# Reading a mixed surface: a small helical binder on an Advenella PPC domain

The surface this binder covers is a mixed one. A helix offers tryptophan, alanine and methionine side chains along with a glutamate, neighbouring strands add a proline-containing edge, and loops contribute polar groups and an aspartate. A good partner has to satisfy both grease and negative charge. The target is a PPC domain-containing protein from Advenella, and the binder is a 73-residue minibinder.

Target sequence: MQRLSSRVLSLAQHGQRNWVLDVPEGASIWEWVATAFMQHDIQSAHLDIMGGRLLSAIFYTGYPDPAGKRIAQYGAPNHVGNATLISAMGIYGKDKGAQPMLHCHGCLVTGSGLTQGGHLDTAQCIVGRDGLRIYVTATSDIEFVARLDATSGMYVFHPQLAAHMDGNADRAAVAAGQER

Starting binder sequence: MDERKRRKLRRRLRIFKKVAEESPERYYGNFLIKLAEALGGVSEDEIREVAREVGLSDELLEAVLEAVRRHRR

Folding the sequences together gives this model.
């Protein structure tokens, strides 16, 4: 039996909900997503953003840890004003304490034409003119749980069976990362 | 309150806690309005009990209760 790395886990799922969320001008991406997901009982989802304007944004870039204690770390926050978000993707899930989390990375063009990007602080990414469309793929059989990855020192989402699916032996085999 | 309704209340208050901790007050007012709508039929005592379970601060709990009271008026 061949084992996958403990850092690489996968699960197959059935039943997903595809949805379009429009975030209005002036709203925080995080606040609007969290509100919509609270209203619709979405606990886990993948998010894709294929364009839109931001009035302001904060993002972080990774670089090697000068102390050598982890592979990478984030630097100081990068603040930008008006920008065009070229694209972004994110995963919405929870940590082990059941606190909701949205990890989102994106690429944007500033007013000066500079292309930048990294880990978006979505709470401080404020949607600009014409709003922002988010394509949501919500899951019900699988949830995403963030765990601290010792190699990177960052939280990494791992798929696992949702609580209502815990008695399914087929899912347990898939949870071990597709033992194939 | 049955366990299914209790779990849903707990989840919603956890989301609010995270939103409020990460956002300035002006950015979570919409969440509070929608939360108050979602908590229809939940008593203030039930909200206090579950808020204590999730570790919601007294200030945030009172914000939730005020939003609920405003919605019900």
């Amino acid at each position: 039996m061949q084992r996958l790395s403990s850092r690489v886990l996968s699960l197959a799922q059935h039943g997903q909900r595809n949805w379009v969320l429009d975030v209005p001008e002036g709203a925080s991406i995080w606040e609007w997503v969290a509100t919509a997901f609270m209203q619709h009982d979405i606990q886990s989802a993948h998010l894709d953003i294929m364009g839109g304007r931001l009035l302001s944004a904060i993002f972080y870039t990774g670089y090697p840890d000068p102390a050598g204690k982890r592979i990478a770390q984030y630097g100081a926050p990068n603040h930008v004003g008006n920008a065009t978000l070229i694209s972004a993707m994110g995963i919405y899930g929870k940590d082990k304490g059941a606190q909701p989390m949205l990890h989102c990375h994106g690429c944007l063009v500033t007013g000066s034409g500079l292309t930048q990007g990294g880990h978006l602080d979505t709470a401080q990414c404020i949607v600009g003119r014409d709003g922002l469309r988010i394509y949501v793929t919500a899951t019900s059989d699988i949830e995403f749980v963030a765990r601290l990855d010792a190699t990177s020192g960052m939280y990494v989402f791992h798929p696992q069976l949702a609580a209502h699916m815990d008695g399914n032996a087929d899912r347990a085999a898939v949870a071990a990362g597709q033992e194939r | 309150m049955d366990e299914r309704k209790r779990r849903k209340l707990r989840r919603r208050l956890r989301i609010f806690k995270k939103v409020a901790e990460e956002s300035p007050e002006r950015y979570y007012g919409n969440f509070l309005i929608k939360l108050a709508e979602a908590l229809g039929g939940v008593s203030e005592d039930e909200i206090r009990e579950v808020a204590r379970e999730v570790g919601l601060s007294d200030e945030l709990l009172e914000a939730v209760l005020e939003a609920v009271r405003r919605h019900r008026r």

The structures and the binding changes described here all come from computation; none has been measured in a laboratory.

In the starting model, two binder helices do most of the work. On helix 1, Lys8, Arg11 and Arg12 form salt bridges with the target's Asp41, while Ile15, Lys18 and Val19 lie over target residues Met38, Pro100 and Trp30. On helix 2, binder Phe31 and Leu35 cover the target's Met38, with Phe31 also reaching Ala34 and Thr35. A loop joins the two helices near the target's Ser28 and Glu31. Each trial below starts from the current lead, the best design up to that point.

## Around Trp30: the end of helix 1 and the loop after it

What happens when p.Glu22Leu at the end of helix 1, p.Tyr28His in the loop and p.Asn30His on helix 2 come together? This trial brings a large predicted loss, and the starting design remains the current lead. Before the change, binder Glu22 hydrogen-bonds to the target's Trp30, Asn30 packs against Trp32, and Tyr28 only grazes Glu31. The model finds no trustworthy placement for the variant, so its contacts cannot explain the loss or single out one substitution.

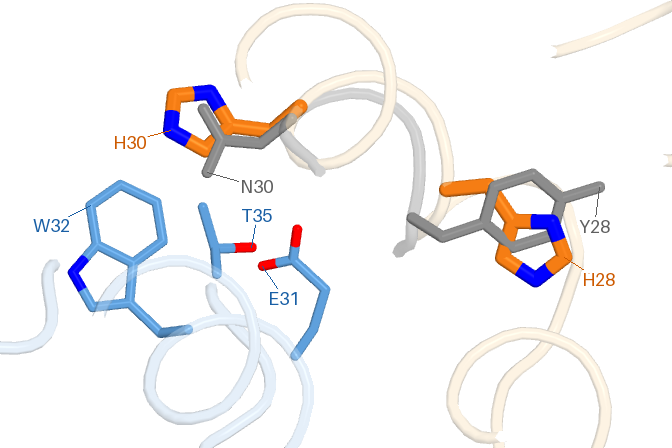
Close-up of p.Tyr28His and p.Asn30His near the target's Glu31, Trp32 and Thr35, with the old side chains gray, the new ones orange and the target's residues blue. Throughout, dashed lines are the polar contacts of just the one model drawn; the text goes by what most predictions agree on, which may be fewer bonds.

How does the loop respond to p.Ser23Asp + p.Tyr27Asp + p.Tyr28His? Computed binding goes up plainly, and all three substitutions enter the current lead. Binder Tyr27 gives up its packing on the target's Ser28 and Ile126, and Asp27 makes only slight contact with Glu31. Asp23 lightly touches Ala123 and Gln124. The clearest local gain is His28, which now packs on Glu31 and hydrogen-bonds to it, probably because its polar ring suits an acidic neighbour. Elsewhere, binder Arg12 gains a hydrogen bond to Met38's backbone, Lys18 a salt bridge with Asp95, and Glu22 packing on Trp30, while Phe31's backbone loses its hydrogen bond to Glu31. The shares of the three substitutions cannot be separated.

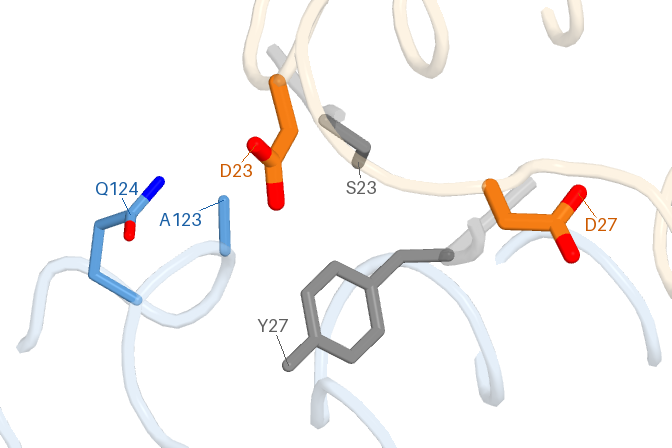
Close-up of p.Ser23Asp and p.Tyr27Asp near the target's Ala123 and Gln124, with the old binder laid onto the new pose.

Does the current lead change with p.Lys18Arg on helix 1, p.Asn30His on helix 2 and p.His71Glu on the last helix? Predicted binding is improved, again plainly, and all three are carried forward. Arg18 keeps Lys18's contacts with the target's Trp30, Asp95 and Pro100, and adds packing on Gln99. His30 packs on Trp32 and Thr35, which Asn30 had barely reached; its aromatic ring may suit the tryptophan better. Residue 71 has no steady target contact before or after, so its contribution stays unclear.

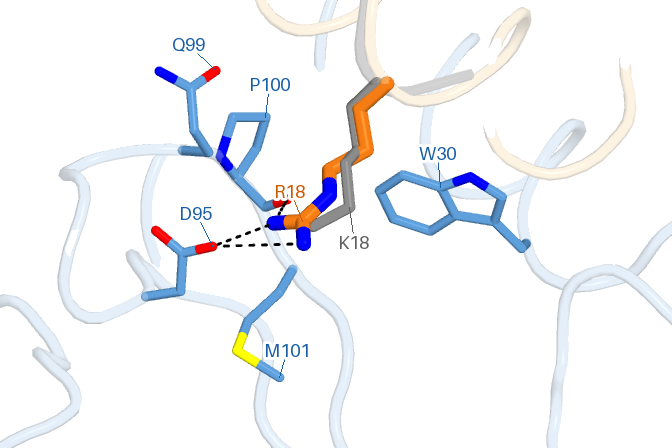
Close-up of p.Lys18Arg near the target's Trp30, Asp95, Gln99, Pro100 and Met101.

What does p.Glu22Leu do on its own, at the end of helix 1? It is predicted to boost binding by a plain margin, and Leu22 joins the current lead. Both Glu22 and Leu22 pack on the target's Trp30, but a nonpolar side chain probably suits that large aromatic surface better than a charged one. The gain comes even though binder His30 loses its packing on Thr35. All three substitutions from the first trial are now in the lead, so their earlier failure together seems to depend on the surrounding sequence.

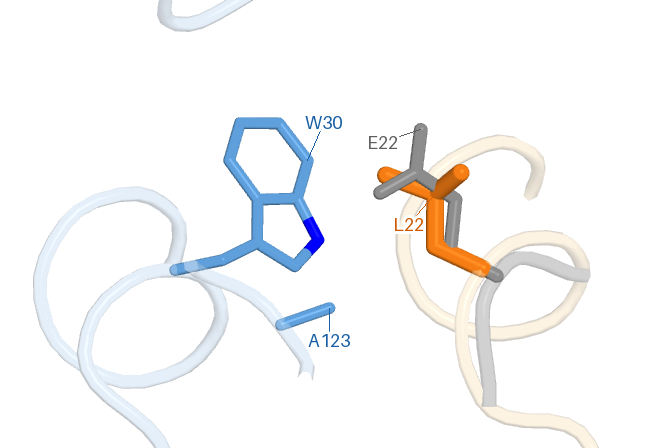
Close-up of p.Glu22Leu near the target's Trp30 and Ala123.

## Helix 2 and the acidic spots at Asp41 and Glu31

Can a helix 2 residue matter without touching the target? With p.Glu37Leu, computed binding goes down by a large margin, and the current lead stands. Binder Glu37 has no steady target contact to lose, and the variant yields no dependable model of the complex. The contacts do not explain this result.

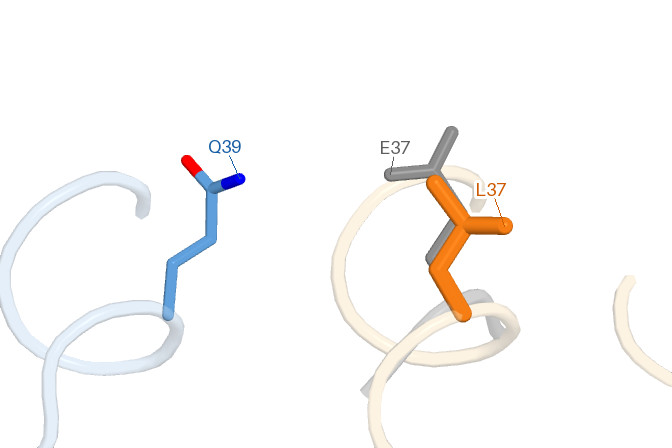
Close-up of p.Glu37Leu near the target's Gln39, with the variant laid onto the earlier design's pose.

What follows from p.Arg11Ile on helix 1, p.His28Arg in the loop and p.His30Asn on helix 2? The predicted loss is large, and none of the three is kept. In the lead, binder Arg11 forms a salt bridge with the target's Asp41 and packs on Gln43, His28 engages Glu31, and His30 packs on Trp32. Isoleucine cannot answer Asp41's charge, which may contribute, but the model offers no reliable variant pose and the substitutions are not tested apart.

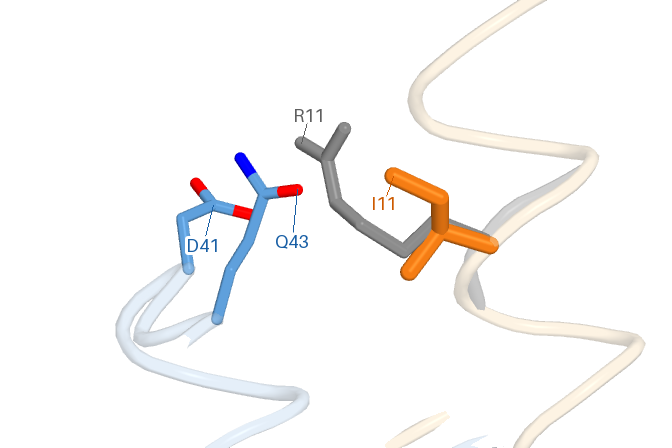
Close-up of p.Arg11Ile near the target's Asp41 and Gln43, with the variant laid onto the earlier design's pose.

How does the interface take p.Lys8Gln on helix 1 with p.Phe31Trp and p.Lys34Glu on helix 2? Predicted affinity is much lower, so the current lead is unchanged. Binder Lys8 normally pairs with the target's Asp41, Phe31 packs on Ala34, Thr35 and Met38, and Lys34 lies against Thr35 and Gln39. Glutamine removes a positive charge facing Asp41, a plausible cost. With three changes and no settled pose, the blame cannot be divided.

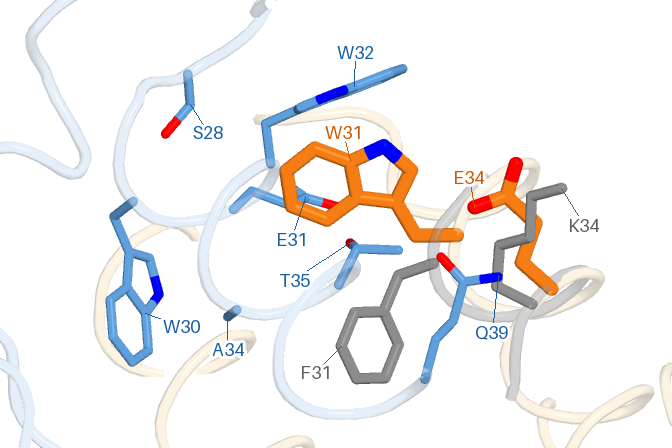
Close-up of p.Phe31Trp and p.Lys34Glu near the target's Ser28, Trp30, Glu31, Trp32, Ala34, Thr35 and Gln39, with the variant laid onto the earlier design's pose.

What do p.Arg26Thr and p.His28Val in the loop do alongside p.Phe31Ser on helix 2? This trial is predicted to diminish binding severely, and the lead keeps its original three residues. Binder Arg26 packs on the target's Ser28 and forms a salt bridge with Glu31, which His28 also contacts. Phe31 covers Ala34, Thr35 and Met38. Serine is much smaller and more polar than phenylalanine, so lost nonpolar cover is a likely factor. The variant's position is too uncertain to show which change matters most.

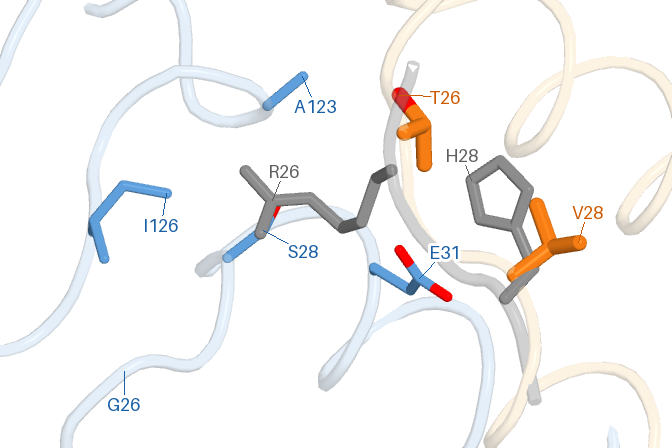
Close-up of p.Arg26Thr and p.His28Val near the target's Gly26, Ser28, Glu31, Ala123 and Ile126, with the variant laid onto the earlier design's pose.

## Helix 1 along the Pro100 edge, with Phe31 opposite

Is there room for p.Arg14Leu + p.Arg18Lys on helix 1 and p.His30Phe on helix 2? Predicted binding is essentially unchanged, and the current lead is retained without them. Leu14 brushes the target's Ala98, Gln99 and Pro100 just as Arg14 did. Lys18 still packs on Trp30 and Pro100 but loses Arg18's hydrogen bond to Pro100's backbone, while Phe30 keeps Trp32 and adds Thr35. The small contact gain and loss may offset each other.

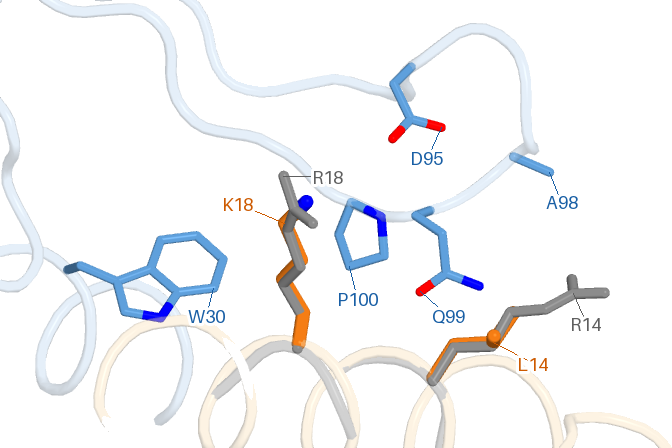
Close-up of p.Arg14Leu and p.Arg18Lys near the target's Trp30, Asp95, Ala98, Gln99 and Pro100.

What becomes of the lead with p.Asp23Asn in the loop and p.Phe31Tyr + p.Lys34Glu on helix 2? Computed binding goes down sharply, and the trial leaves the lead as it was. Binder Asp23 only skims the target's Ala123 and Gln124, whereas Phe31 and Lys34 both pack on the target helix. Tyrosine stays aromatic but adds a polar hydroxyl, which may fit poorly beside Ala34 and Met38. That remains tentative, because the model cannot place this variant with confidence.

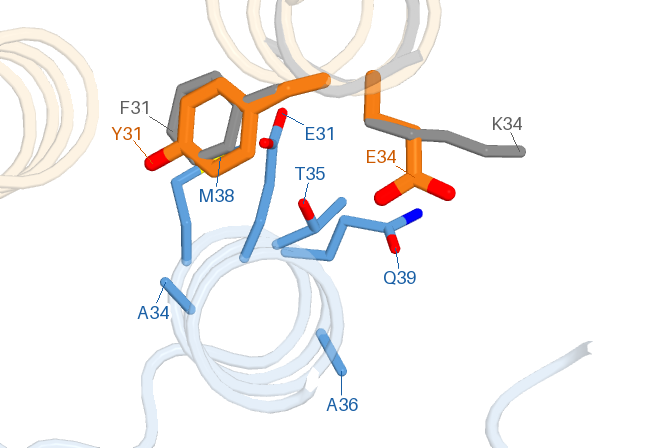
Close-up of p.Phe31Tyr and p.Lys34Glu near the target's Glu31, Ala34, Thr35, Ala36, Met38 and Gln39, with the variant laid onto the earlier design's pose.

How does helix 1 cope with p.Arg12Lys + p.Arg18Ile + p.Val19Leu? There is a large predicted loss, and all three positions stay as they are in the lead. Binder Arg12 packs on the target's Met38, bonds to its backbone and pairs with Asp41. Arg18 spans Trp30 and Pro100, and Val19 packs on Trp30 and Glu31. An isoleucine side chain cannot replace Arg18's hydrogen bond to Pro100's backbone, a possible part of the cost. No credible bound pose emerges to separate the effects.

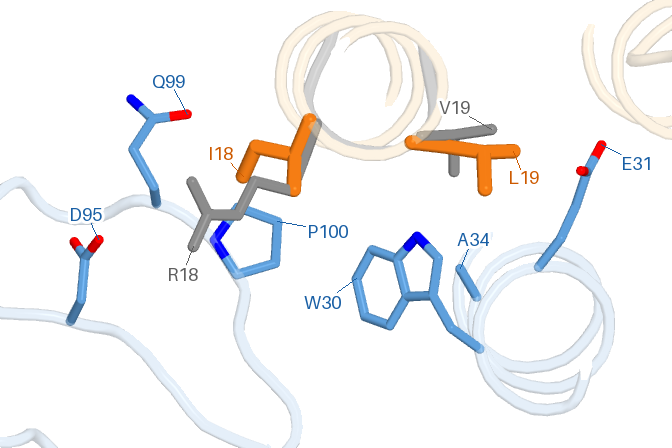
Close-up of p.Arg18Ile and p.Val19Leu near the target's Trp30, Glu31, Ala34, Asp95, Gln99 and Pro100, with the variant laid onto the earlier design's pose.

What if p.Arg14Gln and p.Ile15Leu on helix 1 meet p.Leu35Asn on helix 2? Predicted binding is greatly reduced, and the current lead continues unaltered. Binder Arg14 makes only light contact, but Ile15 packs on the target's Ala34, Met38 and Pro100, and Leu35 packs on Met38. Polar asparagine is probably a poor substitute for leucine against that methionine. The variant has no trustworthy pose, and the three effects remain entangled.

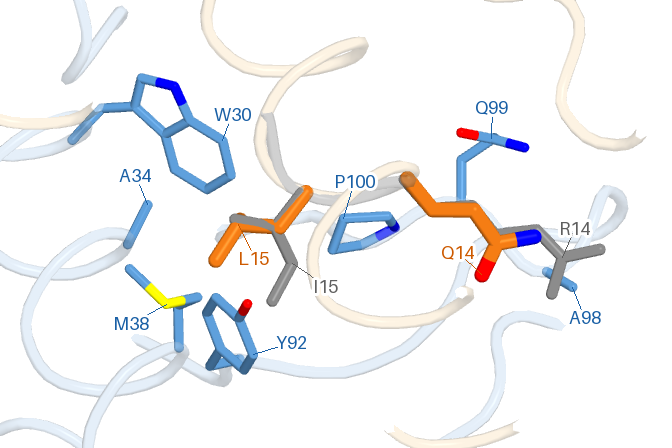
Close-up of p.Arg14Gln and p.Ile15Leu near the target's Trp30, Ala34, Met38, Tyr92, Ala98, Gln99 and Pro100, with the variant laid onto the earlier design's pose.

## The Glu31 loop, the Met38 contact and the flanks of helix 1

Can a histidine stand in for the loop arginine, as p.Arg26His? Predicted affinity is far lower, and Arg26 stays in the lead. His26 hydrogen-bonds to the target's Glu31, but the salt bridge and the packing on Ser28 disappear. The whole pose shifts, and binder Arg12 loses its hydrogen bond to Met38's backbone and its salt bridge with Asp41. Arginine's firm positive charge probably answers Glu31 better than histidine, which is often neutral.

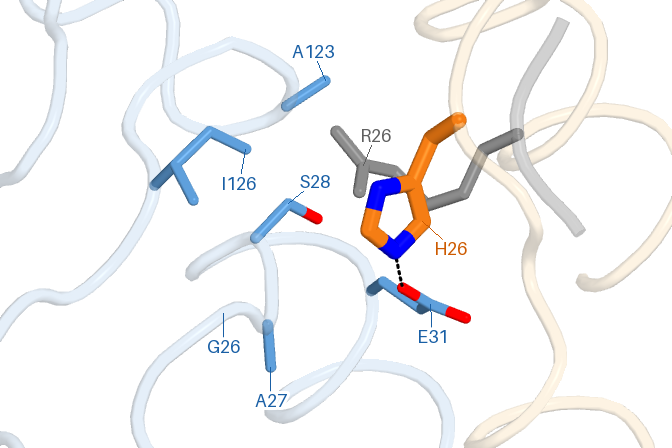
Close-up of p.Arg26His near the target's Gly26, Ala27, Ser28, Glu31, Ala123 and Ile126.

How much does side-chain shape count in p.Leu35Ile on helix 2? This single substitution brings a large predicted loss, and Leu35 is retained. Leucine packs on the target's Met38, and isoleucine is just as nonpolar and the same size, so greasiness alone does not account for the drop. A difference in branching may matter, but the variant's uncertain placement leaves the cause open.

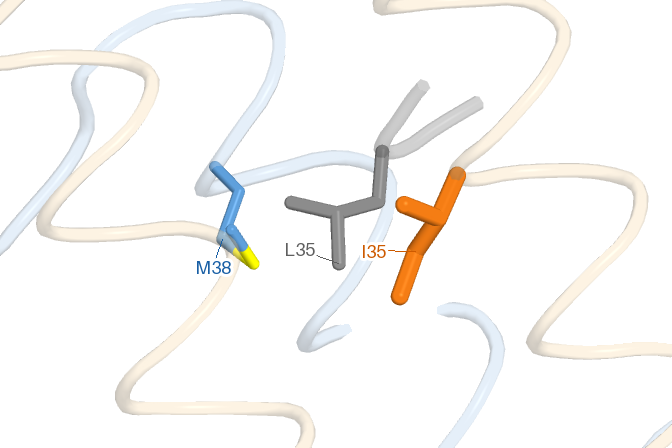
Close-up of p.Leu35Ile near the target's Met38.

What happens along helix 1 with p.Arg12Glu + p.Arg14Leu + p.Leu22Pro? Computed binding goes down heavily, and no change is carried forward. In the lead, binder Arg12 holds the target's Met38 and Asp41, Arg14 has only light contacts, and Leu22 packs on Trp30. Glutamate would set a negative charge near Asp41, where repulsion is likely. The model gives no dependable pose, and the proline could also be costly, so the loss cannot be assigned.

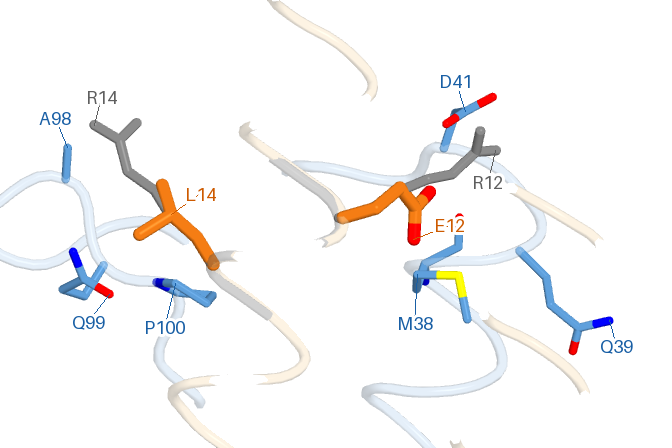
Close-up of p.Arg12Glu and p.Arg14Leu near the target's Met38, Gln39, Asp41, Ala98, Gln99 and Pro100, with the variant laid onto the earlier design's pose.

Where does p.Lys8Arg + p.Val19Glu on helix 1, with p.Asp23Trp in the loop, leave the design? Predicted binding is much reduced, and the current lead holds. Lys8Arg preserves the positive charge that faces the target's Asp41. Val19, however, packs on Trp30 and Glu31, so a glutamate there may suffer from like charges. Asp23 makes only faint contact with Ala123 and Gln124. Without a convincing pose, the role of each substitution stays unresolved.

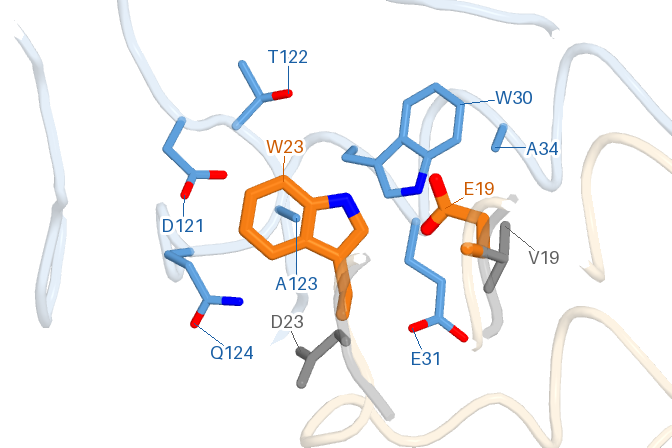
Close-up of p.Val19Glu and p.Asp23Trp near the target's Trp30, Glu31, Ala34, Asp121, Thr122, Ala123 and Gln124, with the variant laid onto the earlier design's pose.

And what of p.Arg12Lys on helix 1 with p.Asp23Thr + p.Arg26Ser in the loop? There is a plain predicted loss, and the lead again keeps its own residues. Lys12 still packs on the target's Met38 but loses the backbone hydrogen bond and the salt bridge with Asp41. Ser26 makes no lasting contact, and Thr23 touches its surroundings only lightly. Binder His30 gains hydrogen bonds to Glu31 and Thr35, while His28 loses its bond to Glu31 and Val19 its packing there. Uncharged Ser26 cannot replace Arg26's salt bridge with Glu31, a likely part of the net loss.

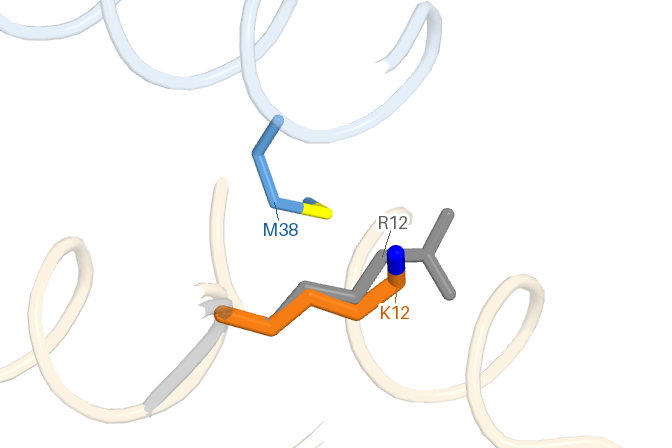
Close-up of p.Arg12Lys near the target's Met38, with the old binder laid onto the new pose.

## What this target wants from a binder

The best design overall is the lead that emerged with p.Glu22Leu. It carries p.Lys18Arg, p.Glu22Leu, p.Ser23Asp, p.Tyr27Asp, p.Tyr28His, p.Asn30His and p.His71Glu. Its predicted binding is far better than the starting design's, and its modelled interface is confident.

Final binder sequence: MDERKRRKLRRRLRIFKRVAELDPERDHGHFLIKLAEALGGVSEDEIREVAREVGLSDELLEAVLEAVRRERR

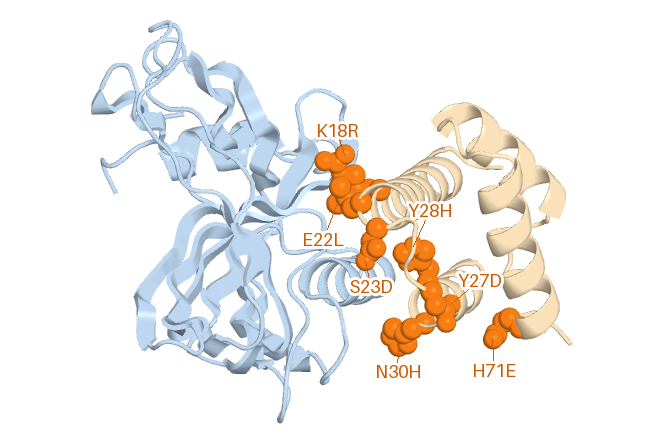
The whole final complex, with the target pale blue, the binder pale orange and the side chains that differ from the start shown as orange spheres.

The predictions favor positive charge on helix 1 facing the target's Asp41, supplied by binder Lys8, Arg11 and Arg12. Arg12 also holds Met38, and every trial that changes it loses, though always alongside other changes. Near Glu31, they favor Arg26 in the loop: histidine fails there even alone. His28 is a good polar companion.

Against Trp30, they favor a nonpolar side chain at binder position 22, where leucine's benefit is isolated. Val19 completes that contact, and its tested replacements appear only in losing combinations. A long, positively charged residue suits position 18, by Trp30 and Pro100, with arginine or lysine both workable. An aromatic ring at position 30 suits Trp32.

Around Ala34, Thr35 and Met38, the predictions favor keeping Ile15, Phe31 and Leu35. Even isoleucine at position 35 is costly, while the evidence at 15 and 31 comes only from combined changes. Lys34 also merits caution, since both trials with glutamate there lose, each with Phe31 changed too.

The things to avoid are negative charge near Asp41 or Glu31, polar replacements in the Met38 contact, and the assumption that residues without target contacts are free to change, as Glu37 shows. Position 14 looks more forgiving, since leucine there appears in a trial with no net change. The model also warns that context counts: substitutions that fail together in one background can belong to the best design in another.